# Substitutions in an antibody Fv directed at RecX

The antibody Fv covered a largely helical surface of the regulatory protein RecX, where leucines and aromatic side chains lay among charged and polar groups. The structures and binding effects described here, however plausible, were computed rather than measured.

RecX sequence: MKQKTTLKTRALRYLSIREYSPKELARKLAPHAGSDDDLDTLLQWLQEQGFLSEERFVDTYVRRQSARYGSVRILRELEAYGVDESALRHAQAEMQIDEFERARRVWQKKFGRKPSDMQEKARQIHFLQYRGFSADIIRQVMNRDEES

Starting Fv: VH: EVQLLESGGGLVQPGGSLRLSCAASGFTFDFSFDSWVRQAPGKGLEWVSSIILIGNLIYYADSVKGRFTISRDNSKNTLYLQMNSLRAEDTAVYYCARTIFALDDIFDSTEVWGQGTTVTVSS VL: QAVLTQPASLSASPGASASLTCTLRSGFSVGSYSIYWYQQKPGSPPQYLLRYYSDSYKQQGSGVPSRFSGSKDASANAGILLISGLQSEDEADYYCMISQQGRWVFGGGTKLTVL

Here is the predicted structure of the unmutated complex.
């Protein structure tokens, strides 16, 4: 009879591929947990050993996404991963530091010029909203003189 | 079964550099917790640095952060510690320790320590 | 910041038991950590003895006699290493350790003398 993959082995294999939030990893492991498995104890052990870190997951996710997306979208996605409220507040604060400049770069790459009419302005606003920038940030980008 | 041998210690002046090696013999797995721990003369154990999992996660003690670099060459089964900007307080016996996690038991593991290599930082 | 405190020395007679304590600083709960134990004899490297999280999650190091065992005292916020049937070769320094988010924290060590 072949040896079944243990819950610890699955966890270590998942974590060797990428970072996870504790809740996402718990969800992925739960279908494989037998009656003798203690998933909460395993997750605590993984965090104590440093294999699993919500802080690294959040930092990695924000770093990868913030060049393309605004904080409204990134925070919503982090919430879906089950990230703790205190970690969301930290991520929000860090992203706010440069959100205007990030939004300006995204706008410059996609459009690069002032809208020629109200229909184009609405299109540009909708694109920035889709990318997850806040209304205040979009207003600043759309009302700023491209040349200073 | 698994044996660890440190090398690269010696006498060095303050501000100098040394590179420690820890060669492993025997079978090892990709998943490991590899550490350097030092012991100053007559003192207790002090953790220095760890490189874990597949070599992608690295931790340093605050006392060495920015001066020491841990690395691992899995093809040579060797752990390294590059020590720069050495200070008198870095004088110690440096041990490598390796924890290999059994794949078929949630908490089963094997932990092995080397014999140590001595670093003396003195003018 | 976690801190582990061990008594500097302990004496016990051959054949008796020694109970070595490893107290975790208030603000951290011993129940949340695996407690690792190491033995070090003069002139030798440390040797892993065992770890204890709970009776369901513990591990004896390879070749370590069953007379070495771990436990926790929740009221004292401490890990305990029990050595029963003390022998002269058990005279050594004993360190406890925890891993806190991948960072190792050692206690100061206890010198066990077997008289």

Numbering is sequential along each chain, not by an antibody scheme. Binder residues are labelled VH or VL, and unlabelled residues belong to RecX.

## VH p.Asp104His + VL p.Gln101Leu

With these substitutions, predicted affinity fell sharply. VH Asp104 had only grazed Gln3 and Thr6, whereas VL Gln101 had shared a backbone hydrogen bond with Glu48. The mutant could not be placed reliably, leaving the cause unresolved, and the starting design remained the running best.

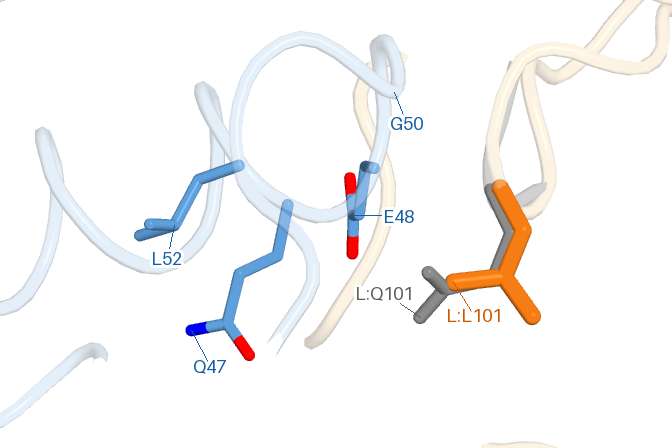
VL p.Gln101Leu overlaid on the earlier pose, with the old side chain gray, the new one orange, and RecX Gln47, Glu48, Gly50 and Leu52 blue. Here and below, any dashes link polar atoms that lie close in one sampled model; the discussion ignores those that don't recur across predictions.

## VH p.Asp108Gly

Under this substitution, modelled binding was better, and the mutant became the running best. The aspartate, in CDR-H3, had made no lasting target contact. The glycine lay just within reach of Lys8, and VL Ser99 gained packing against Glu48. Removing the carboxylate may have let the loop settle more favorably.

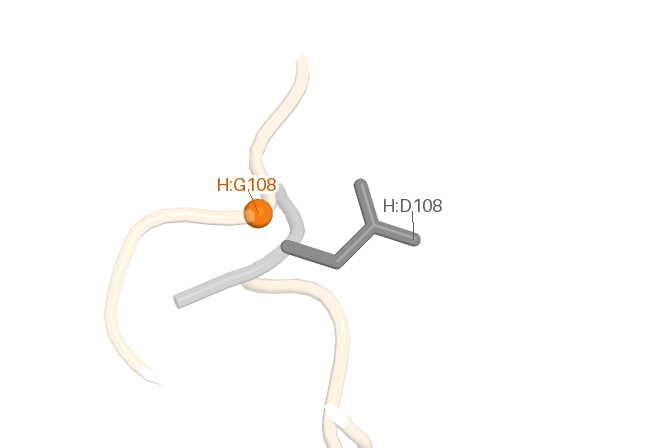
The site of VH p.Asp108Gly, with no RecX residue near enough to draw.

## VH p.Tyr59Lys + VH p.Asp104Arg

Modelled with RecX, this mutant seemed a far weaker binder and was discarded. VH Tyr59 had rested against Gly50 and hydrogen-bonded to its backbone and to Arg56, while VH Asp104 had been peripheral. No dependable pose emerged. Trading the ring for a positive charge near Arg56 was a plausible cause, although the arginine could have contributed.

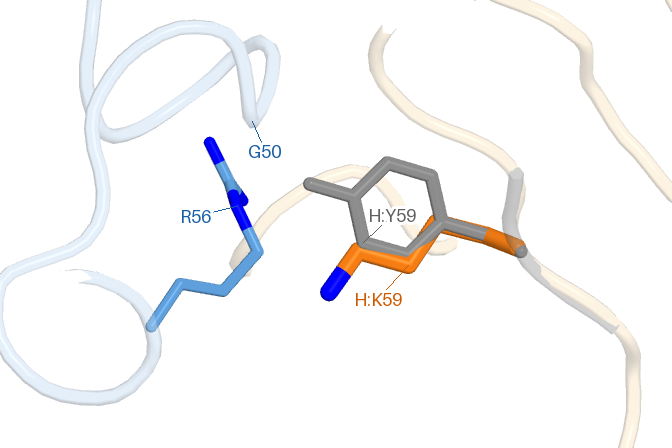
VH p.Tyr59Lys overlaid on the earlier pose, beside Gly50 and Arg56.

## VH p.Leu57Trp

With tryptophan here, the Fv was predicted to bind much less avidly, and the running best stood. The leucine had fitted against Phe51 and Arg56. The mutant had no trustworthy placement, perhaps because the indole was too bulky for that space.

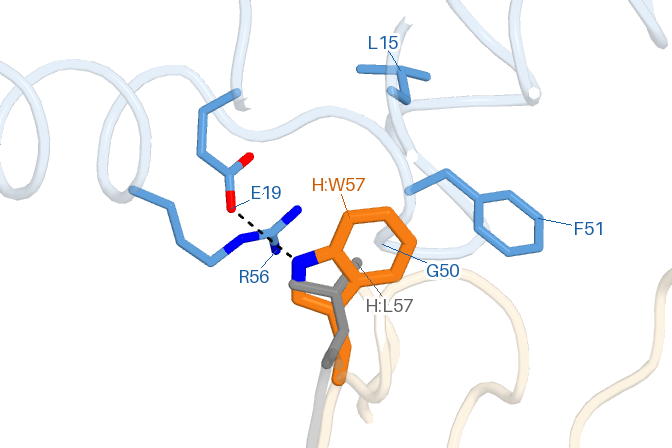
VH p.Leu57Trp among Leu15, Glu19, Gly50, Phe51 and Arg56.

## VH p.Tyr59Arg + VH p.Asp105Glu + VL p.Tyr57Phe + VL p.Gly102Arg

Taken together, these substitutions appeared to disfavor modelled binding strongly, and none was kept. The original residues had all formed hydrogen bonds: VH Tyr59 with Gly50 and Arg56, VL Tyr57 with Asp38, and the backbones of VH Asp105 and VL Gly102 with Lys8 and Glu48, respectively. Without a credible pose the cause remained uncertain, though a large loss had again accompanied a cation at VH 59.

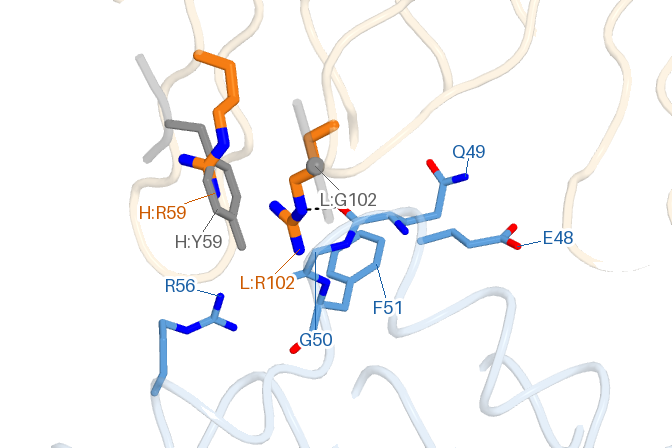
VL p.Gly102Arg + VH p.Tyr59Arg with Glu48, Gln49, Gly50, Phe51 and Arg56.

## VH p.Leu57Tyr + VL p.Tyr33Phe

When the Fv carried this pair, its predicted affinity fell, leaving the running best unchanged. VH Tyr57 hydrogen-bonded to the Leu15 backbone and lay against Glu19 and Arg56, but lacked the leucine's packing with Phe51. Either ring at VL 33 merely brushed Glu48. The new polar contact may have been poor compensation for a hydrophobic one.

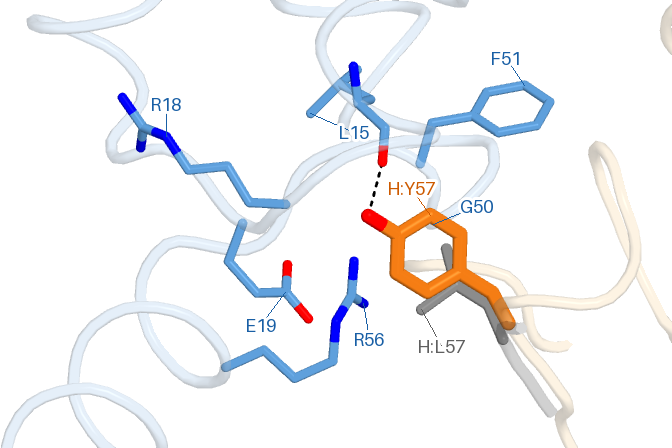
VH p.Leu57Tyr near Leu15, Glu19, Phe51 and Arg56.

## VH p.Asp30Glu + VH p.Leu57Ile

Computed binding was better under these substitutions, and both were carried forward. VH Glu30, one methylene longer than the unengaged aspartate, formed a salt bridge with Arg13, while VH Ile57 preserved packing against Phe51 and Arg56. Elsewhere, VH Ile106 gained contact with Thr41, and VH Leu103 lost its backbone hydrogen bond to Thr9. Neither substitution could be credited alone.

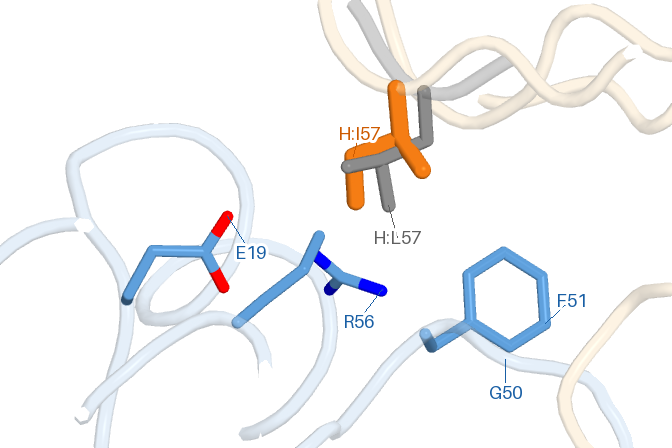
VH p.Leu57Ile beside Glu19, Gly50, Phe51 and Arg56.

## VH p.Ile57Leu + VH p.Gly108Asp

In the modelled complex, this double reversion seemed a much weaker binder and was dropped. VH Leu57 still met Phe51 and Arg56, but VH Asp108 gave up the glycine's faint contact with Lys8. VH Ile106 lost its backbone hydrogen bond to Lys8 and its packing against Thr41 and Leu42. The aspartate may therefore have unsettled CDR-H3, although its effect was not isolated here.

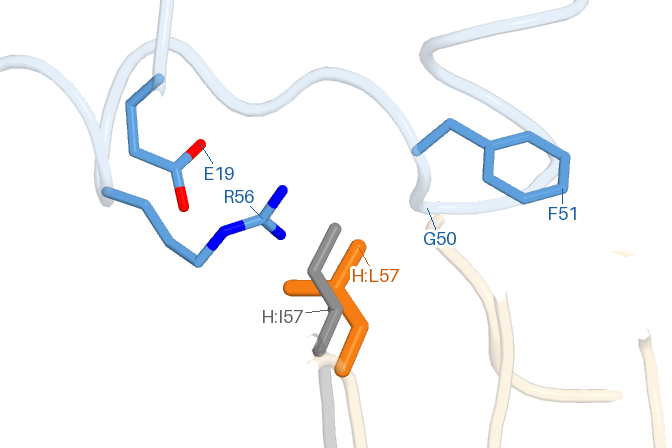
VH p.Ile57Leu beside Glu19, Gly50, Phe51 and Arg56.

## VH p.Phe33Arg + VH p.Phe101Tyr

With this pair, the Fv was expected to bind more avidly, and it became the running best. VH Arg33 exchanged packing against Gln49 and Phe51 for a hydrogen bond to the Gln49 backbone. VH Tyr101 retained the aromatic contacts with Trp45 and Phe51. The new bond may have helped, but contacts with Ser16 and Glu48 were lost elsewhere, so the gain was only partly explained.

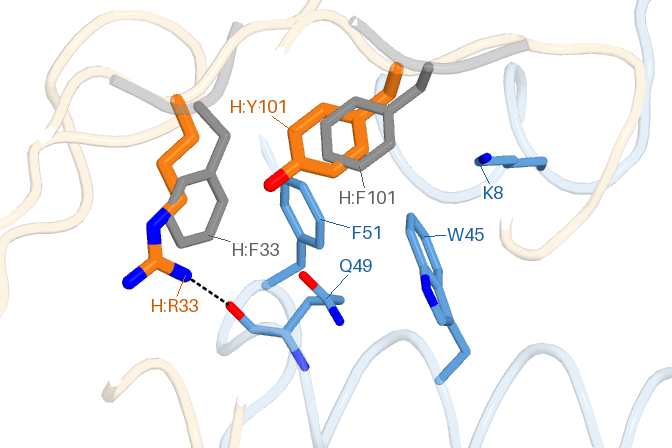
VH p.Phe33Arg + VH p.Phe101Tyr with Lys8, Trp45, Gln49 and Phe51.

## VH p.Ile106Leu + VH p.Gly108Ala

As a pair, these substitutions appeared neutral for predicted binding and were not adopted. VH Leu106 kept the backbone bond to Lys8 and the packing with Thr41 and Leu42, but not with Trp45. VH Ala108 only skimmed Lys8, to which the glycine backbone had been hydrogen-bonded in the running best. Neither lost contact seemed essential.

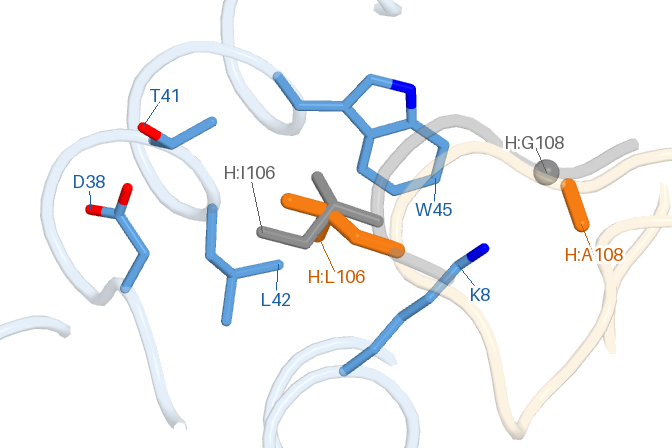
VH p.Ile106Leu + VH p.Gly108Ala with Lys8, Asp38, Thr41, Leu42 and Trp45.

## VH p.Phe31Ile + VH p.Asn56Ile + VH p.Asp105Ser + VL p.Tyr33Ala

Once the Fv carried this set, its computed affinity dropped, and the running best stood. VH Ile31 retained the phenylalanine's contact with Leu12 but not with Arg13. Hydrogen bonds from VH 56 to the Leu15 backbone and from the VH 105 backbone to Lys8 disappeared, and VL Ala33 scarcely reached Glu48, where the tyrosine had packed. The VH Glu30 salt bridge was also lost, suggesting cumulative damage.

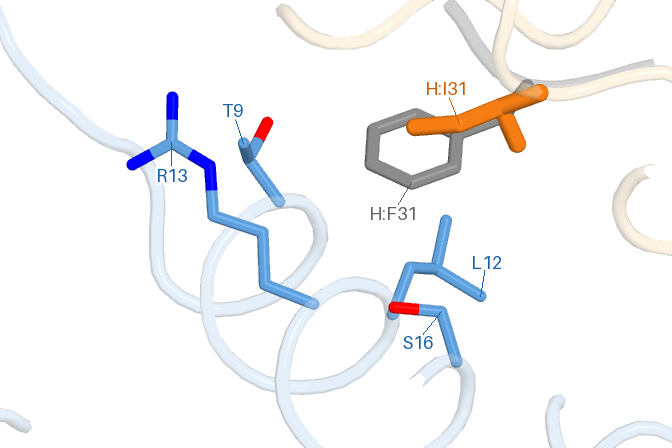
VH p.Phe31Ile near Thr9, Leu12, Arg13 and Ser16.

## VH p.Ile52Leu + VH p.Ile106Leu + VL p.Tyr53Lys + VL p.Ser99Val

Under this combination, predicted binding improved, and all four substitutions entered the running best. VL Val99 replaced the serine's hydrogen bond to the Glu48 backbone with packing against Glu48 and Gln49. VH Leu52 maintained contact with Phe51, and VH Leu106 again relinquished Trp45. VL Lys53, replacing a tyrosine that was by then disengaged, grazed Gln44, which lost its bond to VL Ser32. The valine's packing was a plausible, unproven source of the gain.

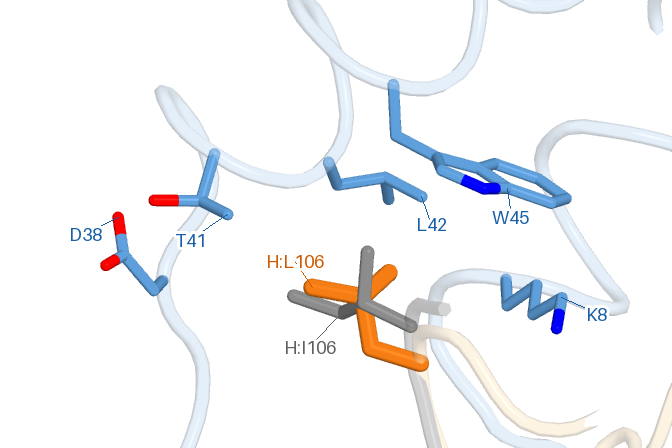
VH p.Ile106Leu among Lys8, Asp38, Thr41, Leu42 and Trp45.

## VH p.Gly55Arg

Modelled in complex, this mutant seemed no different as a binder and was not retained. Where glycine had made no stable contact, arginine formed a salt bridge with Glu19, hydrogen-bonded to the Leu15 backbone and lay along Ser16 and Arg18. These gains may have been offset by its proximity to the like-charged Arg56 and by the contacts with Arg13 that VH Glu30 and VH Phe31 lost.

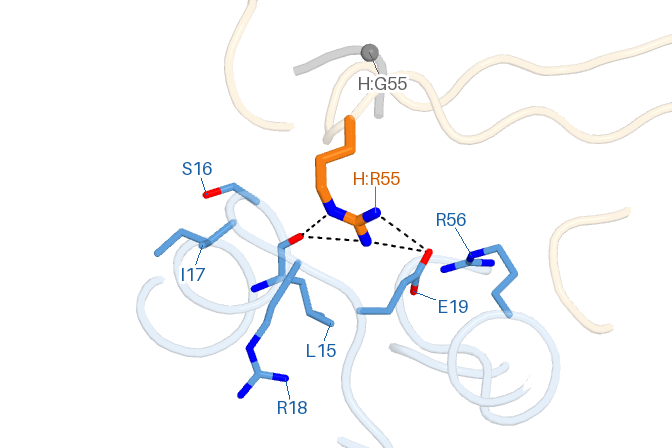
VH p.Gly55Arg with Leu15, Ser16, Arg18, Glu19 and Arg56.

## VH p.Glu30Asp + VH p.Gly108Trp

With these substitutions, the Fv was predicted to bind much as before, and the running best was kept. Shortening VH 30 removed the salt bridge to Arg13, while VH Trp108, like the glycine, made only marginal contact with Lys8. Unless the effects cancelled, the bridge contributed little and VH 108 did not need to be small.

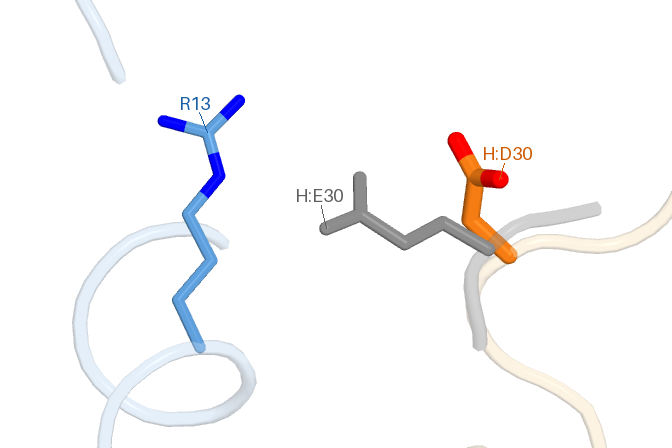
VH p.Glu30Asp beside Arg13.

## VH p.Ala102Tyr

Taken on its own, this substitution appeared neutral for computed binding and was not adopted. Both residues hydrogen-bonded to Lys8 through the backbone, which probably explained the indifference to the side chain. An added bond from the VL Ser34 backbone to Glu48 brought no evident benefit.

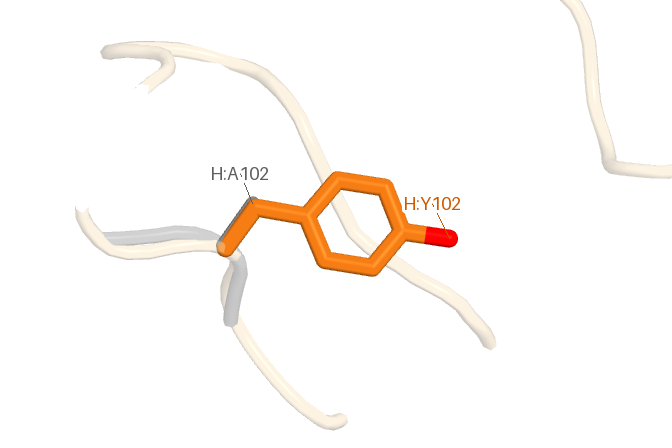
The site of VH p.Ala102Tyr, with no RecX residue near enough to draw.

## The combined substitutions

The best design overall carried VH p.Asp30Glu + p.Phe33Arg + p.Ile52Leu + p.Leu57Ile + p.Phe101Tyr + p.Ile106Leu + p.Asp108Gly, together with VL p.Tyr53Lys + p.Ser99Val. It was predicted to bind far better than the starting Fv, with a confidently modelled interface.

Final Fv: VH: EVQLLESGGGLVQPGGSLRLSCAASGFTFEFSRDSWVRQAPGKGLEWVSSILLIGNIIYYADSVKGRFTISRDNSKNTLYLQMNSLRAEDTAVYYCARTIYALDDLFGSTEVWGQGTTVTVSS VL: QAVLTQPASLSASPGASASLTCTLRSGFSVGSYSIYWYQQKPGSPPQYLLRYKSDSYKQQGSGVPSRFSGSKDASANAGILLISGLQSEDEADYYCMIVQQGRWVFGGGTKLTVL

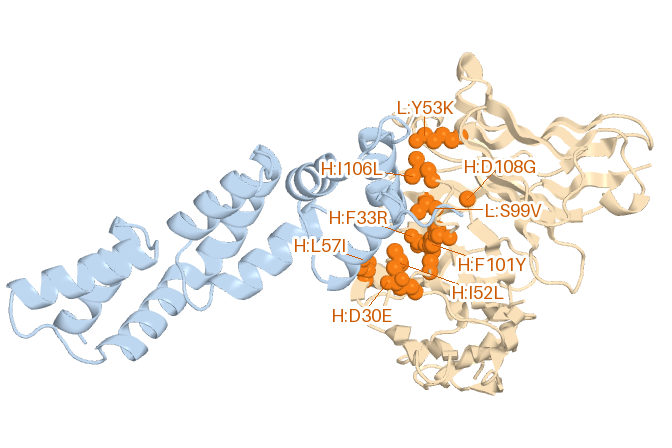
The final complex, with RecX pale blue, the Fv pale orange and the side chains that differ from the start as orange spheres.

The predictions favored a hydrophobic center: aliphatic residues at VH 52, 53 and 57 around Phe51, aromatic rings at VH 101 and 107 against Trp45, and leucine or isoleucine at VH 106 against Thr41 and Leu42. Around it, they favored keeping VH Phe31 on Leu12 and Arg13, VH Asn56 beside Leu15 and VH Tyr59 at Gly50 and Arg56, along with backbone hydrogen bonds from CDR-H3 to Lys8 and from CDR-L3 to Glu48. VH Arg33 and VL Val99, both contacting Gln49, accompanied gains but were never tested singly.

The predictions disfavored aspartate at VH 108, large aromatics at VH 57 and, on the evidence of combined mutants only, cations at VH 59. Added salt bridges did not reliably improve modelled binding, which seemed to depend more on preserving the central packing and the backbone hydrogen bonds around it.